The starting design was an 81-residue helical minibinder, set against a gamma-butyrobetaine hydroxylase-like N-terminal domain-containing protein from Opitutae.

Target: MKTYAEPRPLGSSEFVPIRFVRYLDEEDVFEVEFDTRETYRVMHEAIRRANGLTGRAEVDSVWIDAELHAGFLVRYRDGEWADCAWDFVRESPGA

Starting design: MSEEKRRKLEALIERMKRLVKYMQKNGLDPEDVGRLPDFVIRLAAYEYKPNYDEELFEELMEDAEEFLEKVEEEVEEELRQ

Structure prediction before any mutation:
């Protein structure tokens, strides 16, 4: 659950859907491509921290949200889950 | 989760999704537009969790509904201009 996620400041921001996501296990990062064809990299630790996860369970699967392509979801082998929103990706320093 | 809660969740996600698509198609950009997709991904995550804190889920649902109504009002105001 996201009890530890910091609120994002409210403001105008143009939503861009995610086209593609993959996990690069050797680098422990997620590579994200948007519909604009821009690509970003997100450090896995940043996602864990935003989701309040303290464990180091292995990634089991990752997929793009089916509703709006507004983010992606990560399932871990220990049953934990994380989400990562499109704007978090674009603002992440690991890019 | 109960069938009723699942129906409410799915309905809320659908309302938000339709509003986002409507705003994109019509070039509308109310002040808070960037938060709707964030709510959608957070709500959608609950569709996959086998166990979840029901109280936190209800808080998210309430917050999402309040935010959706706020954006709907902002869109109505923009259309009146």
């Amino acid at each position: 659950m996201k009890t530890y996620a910091e609120p994002r400041p409210l403001g105008s921001s143009e939503f861009v859907p995610i086209r593609f996501v993959r996990y690069l296990d050797e680098e422990d990062v997620f590579e994200v491509e948007f519909d604009t064809r821009e690509t970003y990299r997100v450090m896995h630790e940043a996602i864990r921290r935003a989701n309040g996860l303290t464990g180091r369970a292995e990634v089991d699967s990752v997929w793009i949200d089916a509703e709006l392509h507004a983010g992606f979801l990560v399932r871990y082998r220990d049953g934990e889950w994380a989400d990562c929103a499109w704007d978090f990706v674009r603002e992440s320093p690991g890019a | 989760m109960s069938e009723e809660k699942r129906r409410k969740l799915e309905a809320l996600i659908e309302r938000m999704k339709r509003l986002v698509k409507y705003m994109q198609k019509n070039g509308l950009d109310p002040e808070d537009v960037g938060r709707l997709p964030d709510f959608v991904i957070r709500l959608a995550a609950y569709e996959y969790k086998p166990n979840y804190d029901e109280e936190l889920f209800e808080e998210l649902m309430e917050d999402a509904e309040e935010f959706l109504e706020k954006v709907e009002e902002e869109v109505e105001e923009e259309l009146r201009q």

The binder's first helix lay along the target loop carrying Glu67 and Leu68. Its second crossed the neighboring strands, with binder Ile41 against target Asp65, Gly71, Leu73 and Ala85, and binder Tyr48 and Lys49 against target Trp81. Nothing was made or tested; all structures and binding effects were computed. Each variant was built on the incumbent, the best design so far, and compared with it.

With Gln24Leu+Pro50Leu, predicted affinity fell. Binder Gln24 had only grazed target Phe15, and Pro50 target Trp81. The variant could not be placed reliably, and neither mutation could be blamed alone.

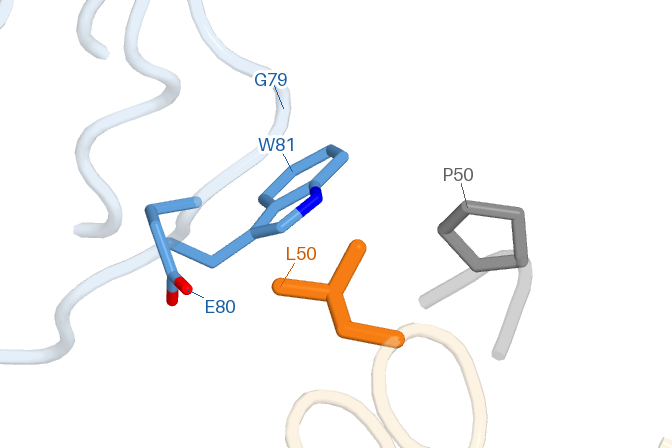
Pro50Leu, overlaid on the earlier pose near target Gly79, Glu80 and Trp81, with the old side chain gray, the new one orange and target residues blue. Only one of the repeated predictions is pictured each time, with dashes for its possible hydrogen bonds; only those that persist from model to model count as bonds in the text.

The binder bearing Arg42Lys was predicted to stick less well than the incumbent. This second-helix arginine had just brushed target Asp83, and although lysine kept the charge, no dependable pose emerged.

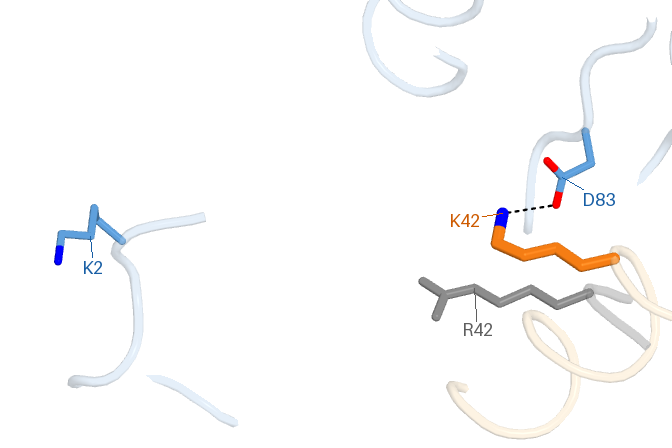
Arg42Lys near target Lys2 and Asp83.

Arg42Ser pushed modelled binding downward, also leaving the pose uncertain. Arginine's length or guanidinium group may have mattered, though its faint contact hardly explained either loss.

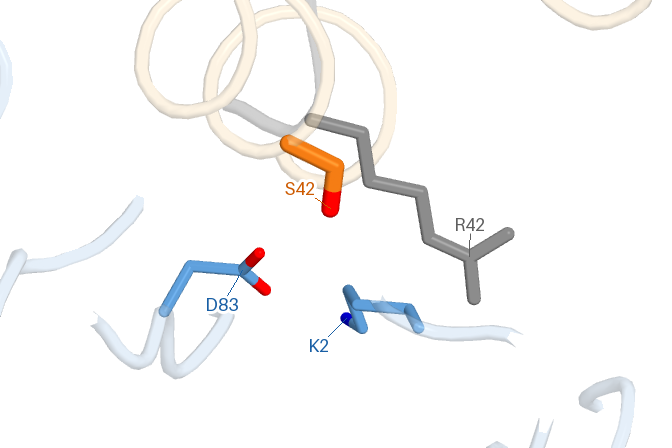
Arg42Ser, overlaid on the earlier pose near target Lys2 and Asp83.

Gly34Glu placed below the incumbent in the predictions. The glycine, early in the second helix, had lightly touched target Ser13 and Trp86. The variant found no secure placement, perhaps for lack of room there.

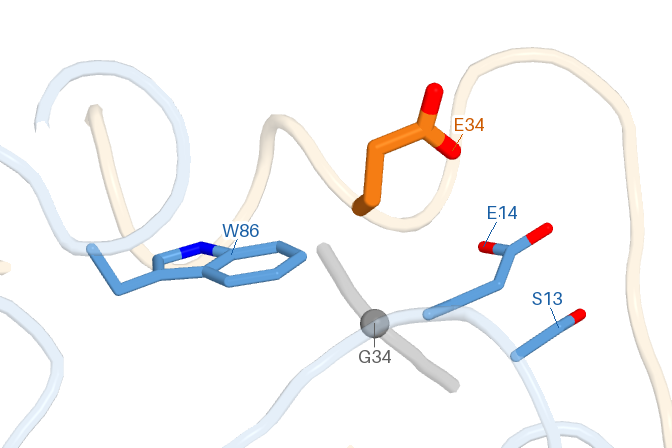
Gly34Glu near target Ser13, Glu14 and Trp86.

With Glu31Thr+Leu56Arg, the modelled target was engaged less well. Binder Glu31 had skimmed target Ser12, while Leu56, in the third helix, had no consistent partner. The pose became unreliable, for reasons these contacts did not reveal.

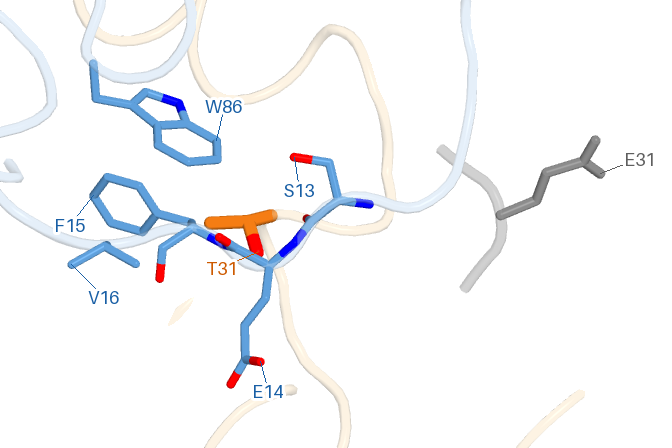
Glu31Thr, overlaid on the earlier pose near target Ser13, Glu14, Phe15, Val16 and Trp86.

Met23Leu+Tyr48Leu was a probable impairment to binding. Binder Met23 had made no lasting contact, whereas Tyr48 had rested against target Trp63, Leu73 and Trp81. No trustworthy pose remained, but the loss could not be pinned on removing the ring.

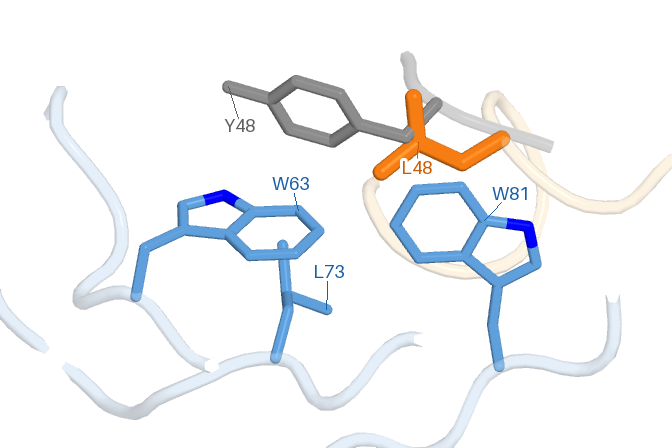
Tyr48Leu near target Trp63, Leu73 and Trp81.

Asp38Ser+Ala44Lys raised predicted affinity and became the incumbent. Binder Asp38 had sat close to the like-charged target Asp87; serine instead hydrogen-bonded to Asp87 and Trp86. Lys44 formed a salt bridge with target Asp65, which alanine had scarcely reached. The pose shifted, and binder Lys17 left target Leu68. Both mutations suited an acidic surface, though their contributions were not separated.

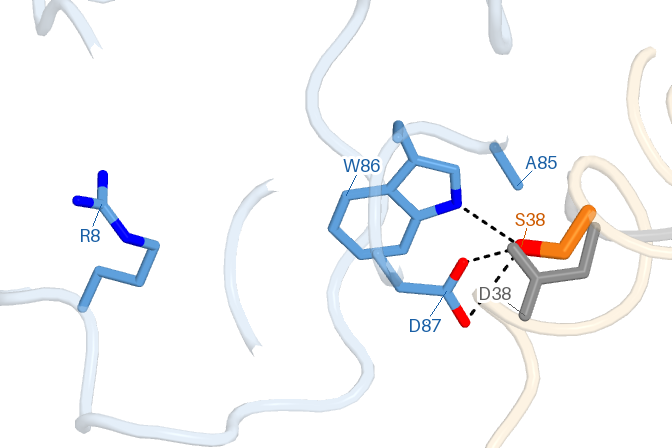
Asp38Ser near target Arg8, Ala85, Trp86 and Asp87.

The binder carrying Pro37Ala was predicted to stick better, and it was kept. Alanine leaned on target Phe15 as proline had. Binder Pro30 now met target Glu14 and binder Val33 met Phe15, while Ser38 lost its bond to target Trp86. Removing proline may have let the second helix settle more comfortably.

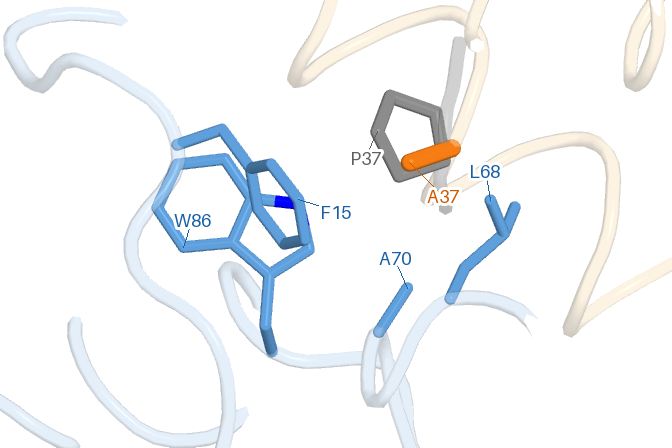
Pro37Ala near target Phe15, Leu68, Ala70 and Trp86.

Gly34Asp+Pro50Glu lowered modelled binding. The glycine backbone had been hydrogen-bonding to target Trp86; aspartate instead pressed against target Ser13, Glu14, Phe15 and Trp86, bonding to the backbone of Glu14 and Phe15. Glu50 lost proline's glancing contact with target Gly79. Despite gains elsewhere, binder Lys44 lost its bridge to target Asp65 and binder Lys49 left target Trp81, so the new contacts may have come at the expense of the overall fit.

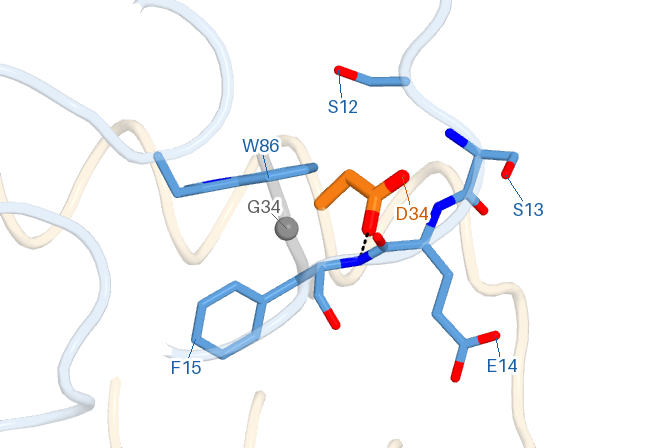
Gly34Asp near target Ser12, Ser13, Glu14, Phe15 and Trp86.

Lys44Gln came out about level with the incumbent in the predictions and was not adopted. The salt bridge to target Asp65 dwindled to a light touch, suggesting that it had been worth little.

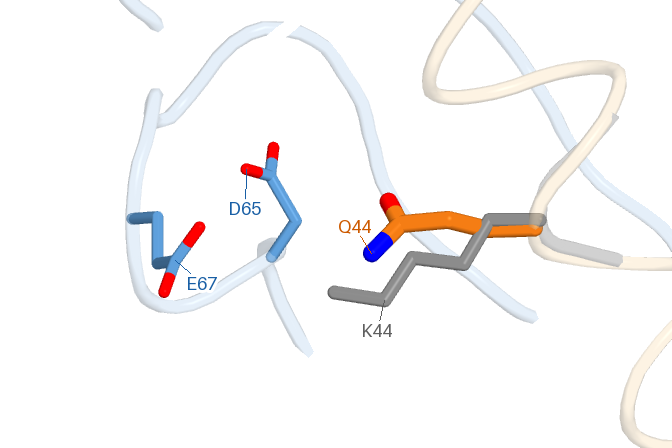
Lys44Gln near target Asp65 and Glu67.

With Tyr48Val+Asn51Arg, the target was predicted to be engaged better, and both were carried forward. Valine kept tyrosine's contact with target Trp81 but gave up Leu73. In the following binder loop, arginine turned a marginal contact with target Glu80 into a salt bridge, and binder Lys44 gained one with target Glu67. The credit could not be divided, but an aromatic ring at 48 was evidently dispensable.

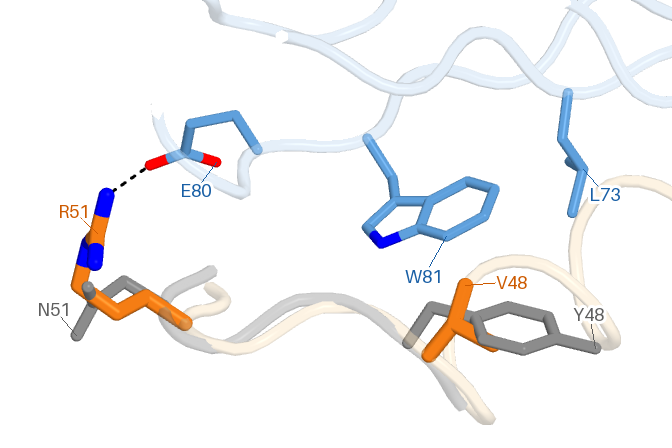
Tyr48Val+Asn51Arg near target Leu73, Glu80 and Trp81.

Lys44Glu was probably a wash for binding, and lysine stayed. The bridges to target Asp65 and Glu67 gave way to a like charge near Asp65. Binder Lys21 paired with Glu67 instead and binder Ile41 met target Leu73, possibly compensating. This tolerance hinted that Ser38 had mattered more than Lys44 in their joint gain.

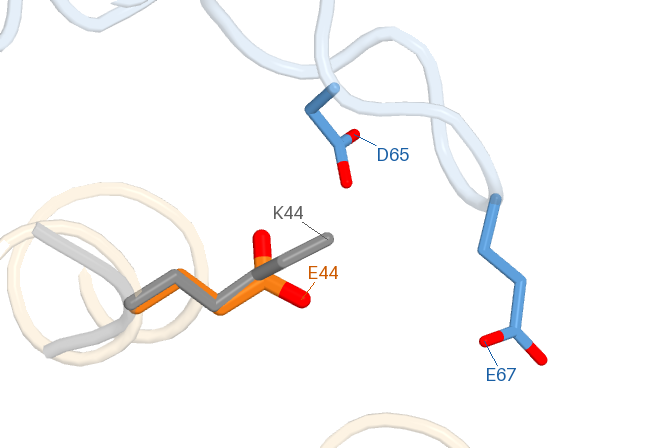
Lys44Glu near target Asp65 and Glu67.

With Val33Ile, predicted affinity held roughly steady, and valine was retained. Either side chain lay against target Phe15, so the extra carbon apparently added little; binder Lys21 lost touch with target Leu68.

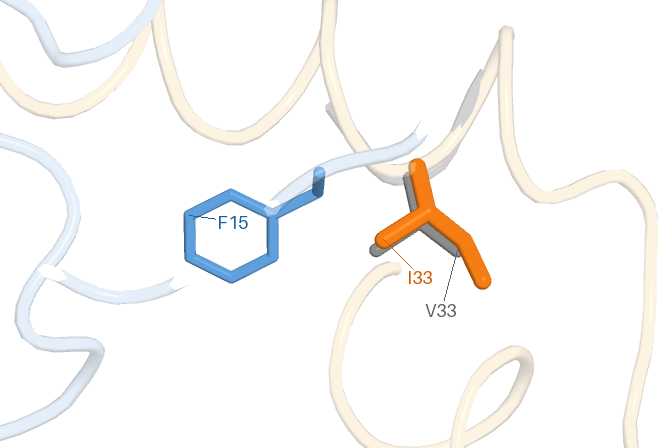
Val33Ile near target Phe15.

The binder bearing Gly34Val was predicted to stick far less well. Where glycine had offered its backbone to target Trp86, the branched side chain left no credible pose. Together with the glutamate and aspartate variants, this suggested that the close approach was best made without a side chain.

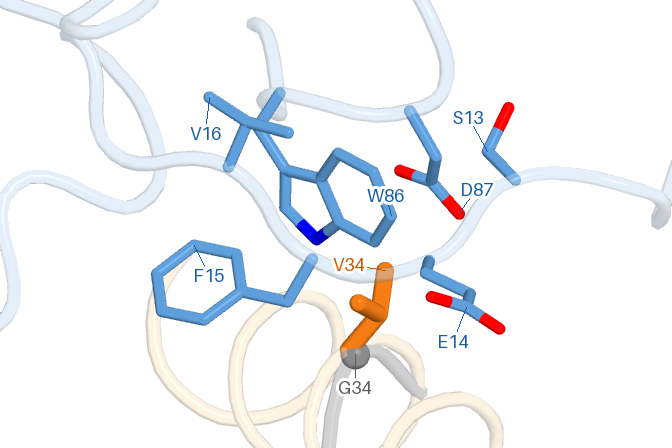
Gly34Val, overlaid on the earlier pose near target Ser13, Glu14, Phe15, Val16, Trp86 and Asp87.

Asp29Phe pushed modelled binding upward and joined the incumbent. Neither residue, in the loop before the second helix, consistently touched the target, although binder Ile41 gained contact with target Ala85. Shedding negative charge near an acidic target might have helped, but the contacts gave no direct explanation.

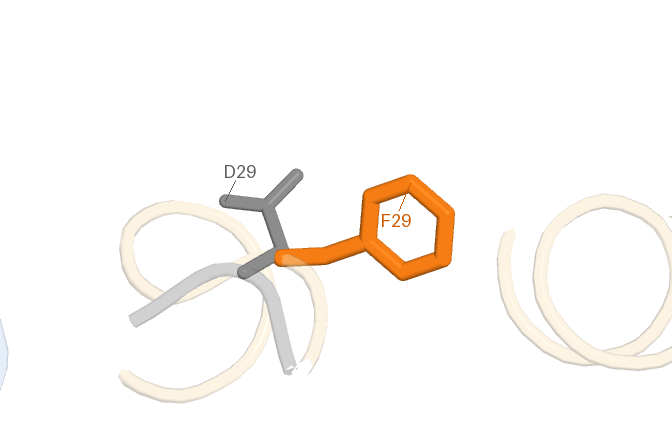
Asp29Phe, with no target residue close enough to be drawn.

Lys49Leu placed far below the incumbent in the predictions. Leucine kept the contact with target Trp81 and added Trp63. There were gains elsewhere too, but binder Lys21, Ile41 and Lys44 lost target Leu68, Ala70 and Asp65, respectively. Lysine, able to lay its chain along tryptophan while presenting a positive tip, probably suited this spot better than a purely hydrophobic group.

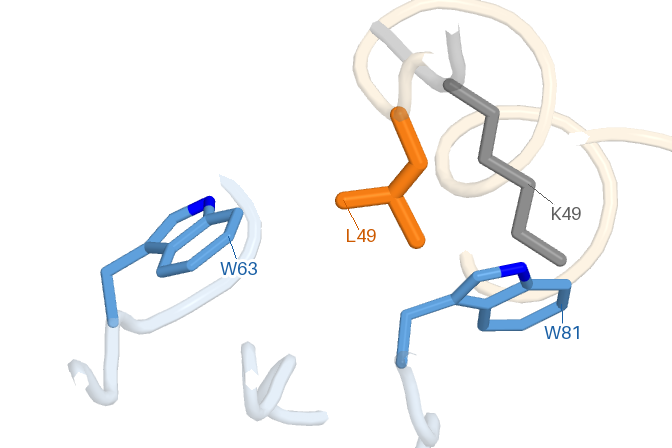
Lys49Leu near target Trp63 and Trp81, with the old binder overlaid on the new pose.

With Arg51Val, the modelled target was engaged better, and the mutation was kept. The salt bridge to target Glu80 vanished, and valine found no regular partner. Next door, however, binder Tyr52 settled against target Leu53 and hydrogen-bonded to the backbone of target Trp81. That seemingly outweighed both the bridge and the contacts binder Lys21, Pro30 and Val33 lost.

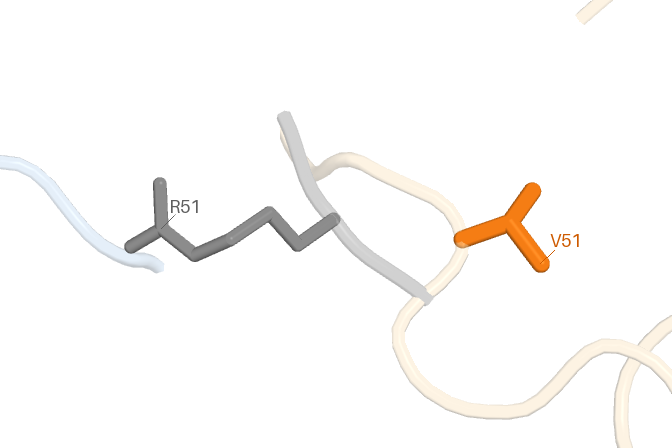
Arg51Val, with the old binder overlaid on the new pose and no target residue close enough to be drawn.

Ala45Gly was a probable impairment to binding. The alanine had rested on target Asp83, whereas glycine only skimmed Asp83 and Leu73. Binder Lys21 and Ala37 regained contacts, but Tyr52 lost its hold on target Leu53 and Trp81. The methyl group likely both filled space and steadied the second helix.

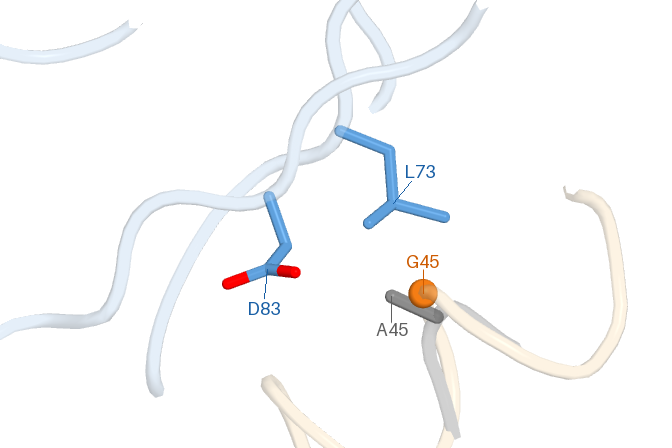
Ala45Gly near target Leu73 and Asp83.

The best design overall carried Asp29Phe+Pro37Ala+Asp38Ser+Ala44Lys+Tyr48Val+Asn51Val. It was predicted to bind far better than the starting design, with a confidently modelled interface.

Final design: MSEEKRRKLEALIERMKRLVKYMQKNGLFPEDVGRLASFVIRLKAYEVKPVYDEELFEELMEDAEEFLEKVEEEVEEELRQ

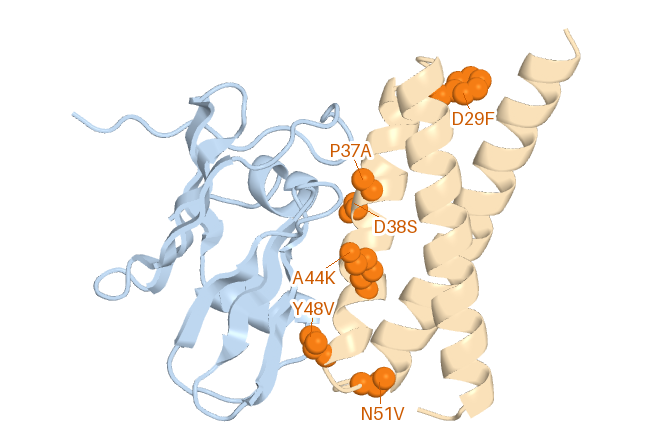
The final complex, with the target pale blue, the binder pale orange and side chains that differ from the start as orange spheres.

The predictions favored a closely seated second helix: glycine at binder 34 for the backbone bond to target Trp86, alanine over proline at 37, neutral serine at 38 facing target Asp87, arginine at 42, and alanine at 45 against target Asp83. Binder Val20 and Val40 covered target Leu68, Ile41 lay over target Ala70, Gly71 and Ala85, and Lys17 paired with target Glu67, though none of those binder positions was varied.

Around target Trp81, the favored arrangement had valine at binder 48, lysine at 49 also bridging to target Asp83, and valine at 51, beside a Tyr52 that reached the target backbone. Phenylalanine was preferred to aspartate at 29, while charge at 44 mattered little. The models argued against a side chain at 34, lysine or serine at 42, glycine at 45 and leucine at 49, and against judging any salt bridge or hydrophobic contact apart from the fit of the whole binder.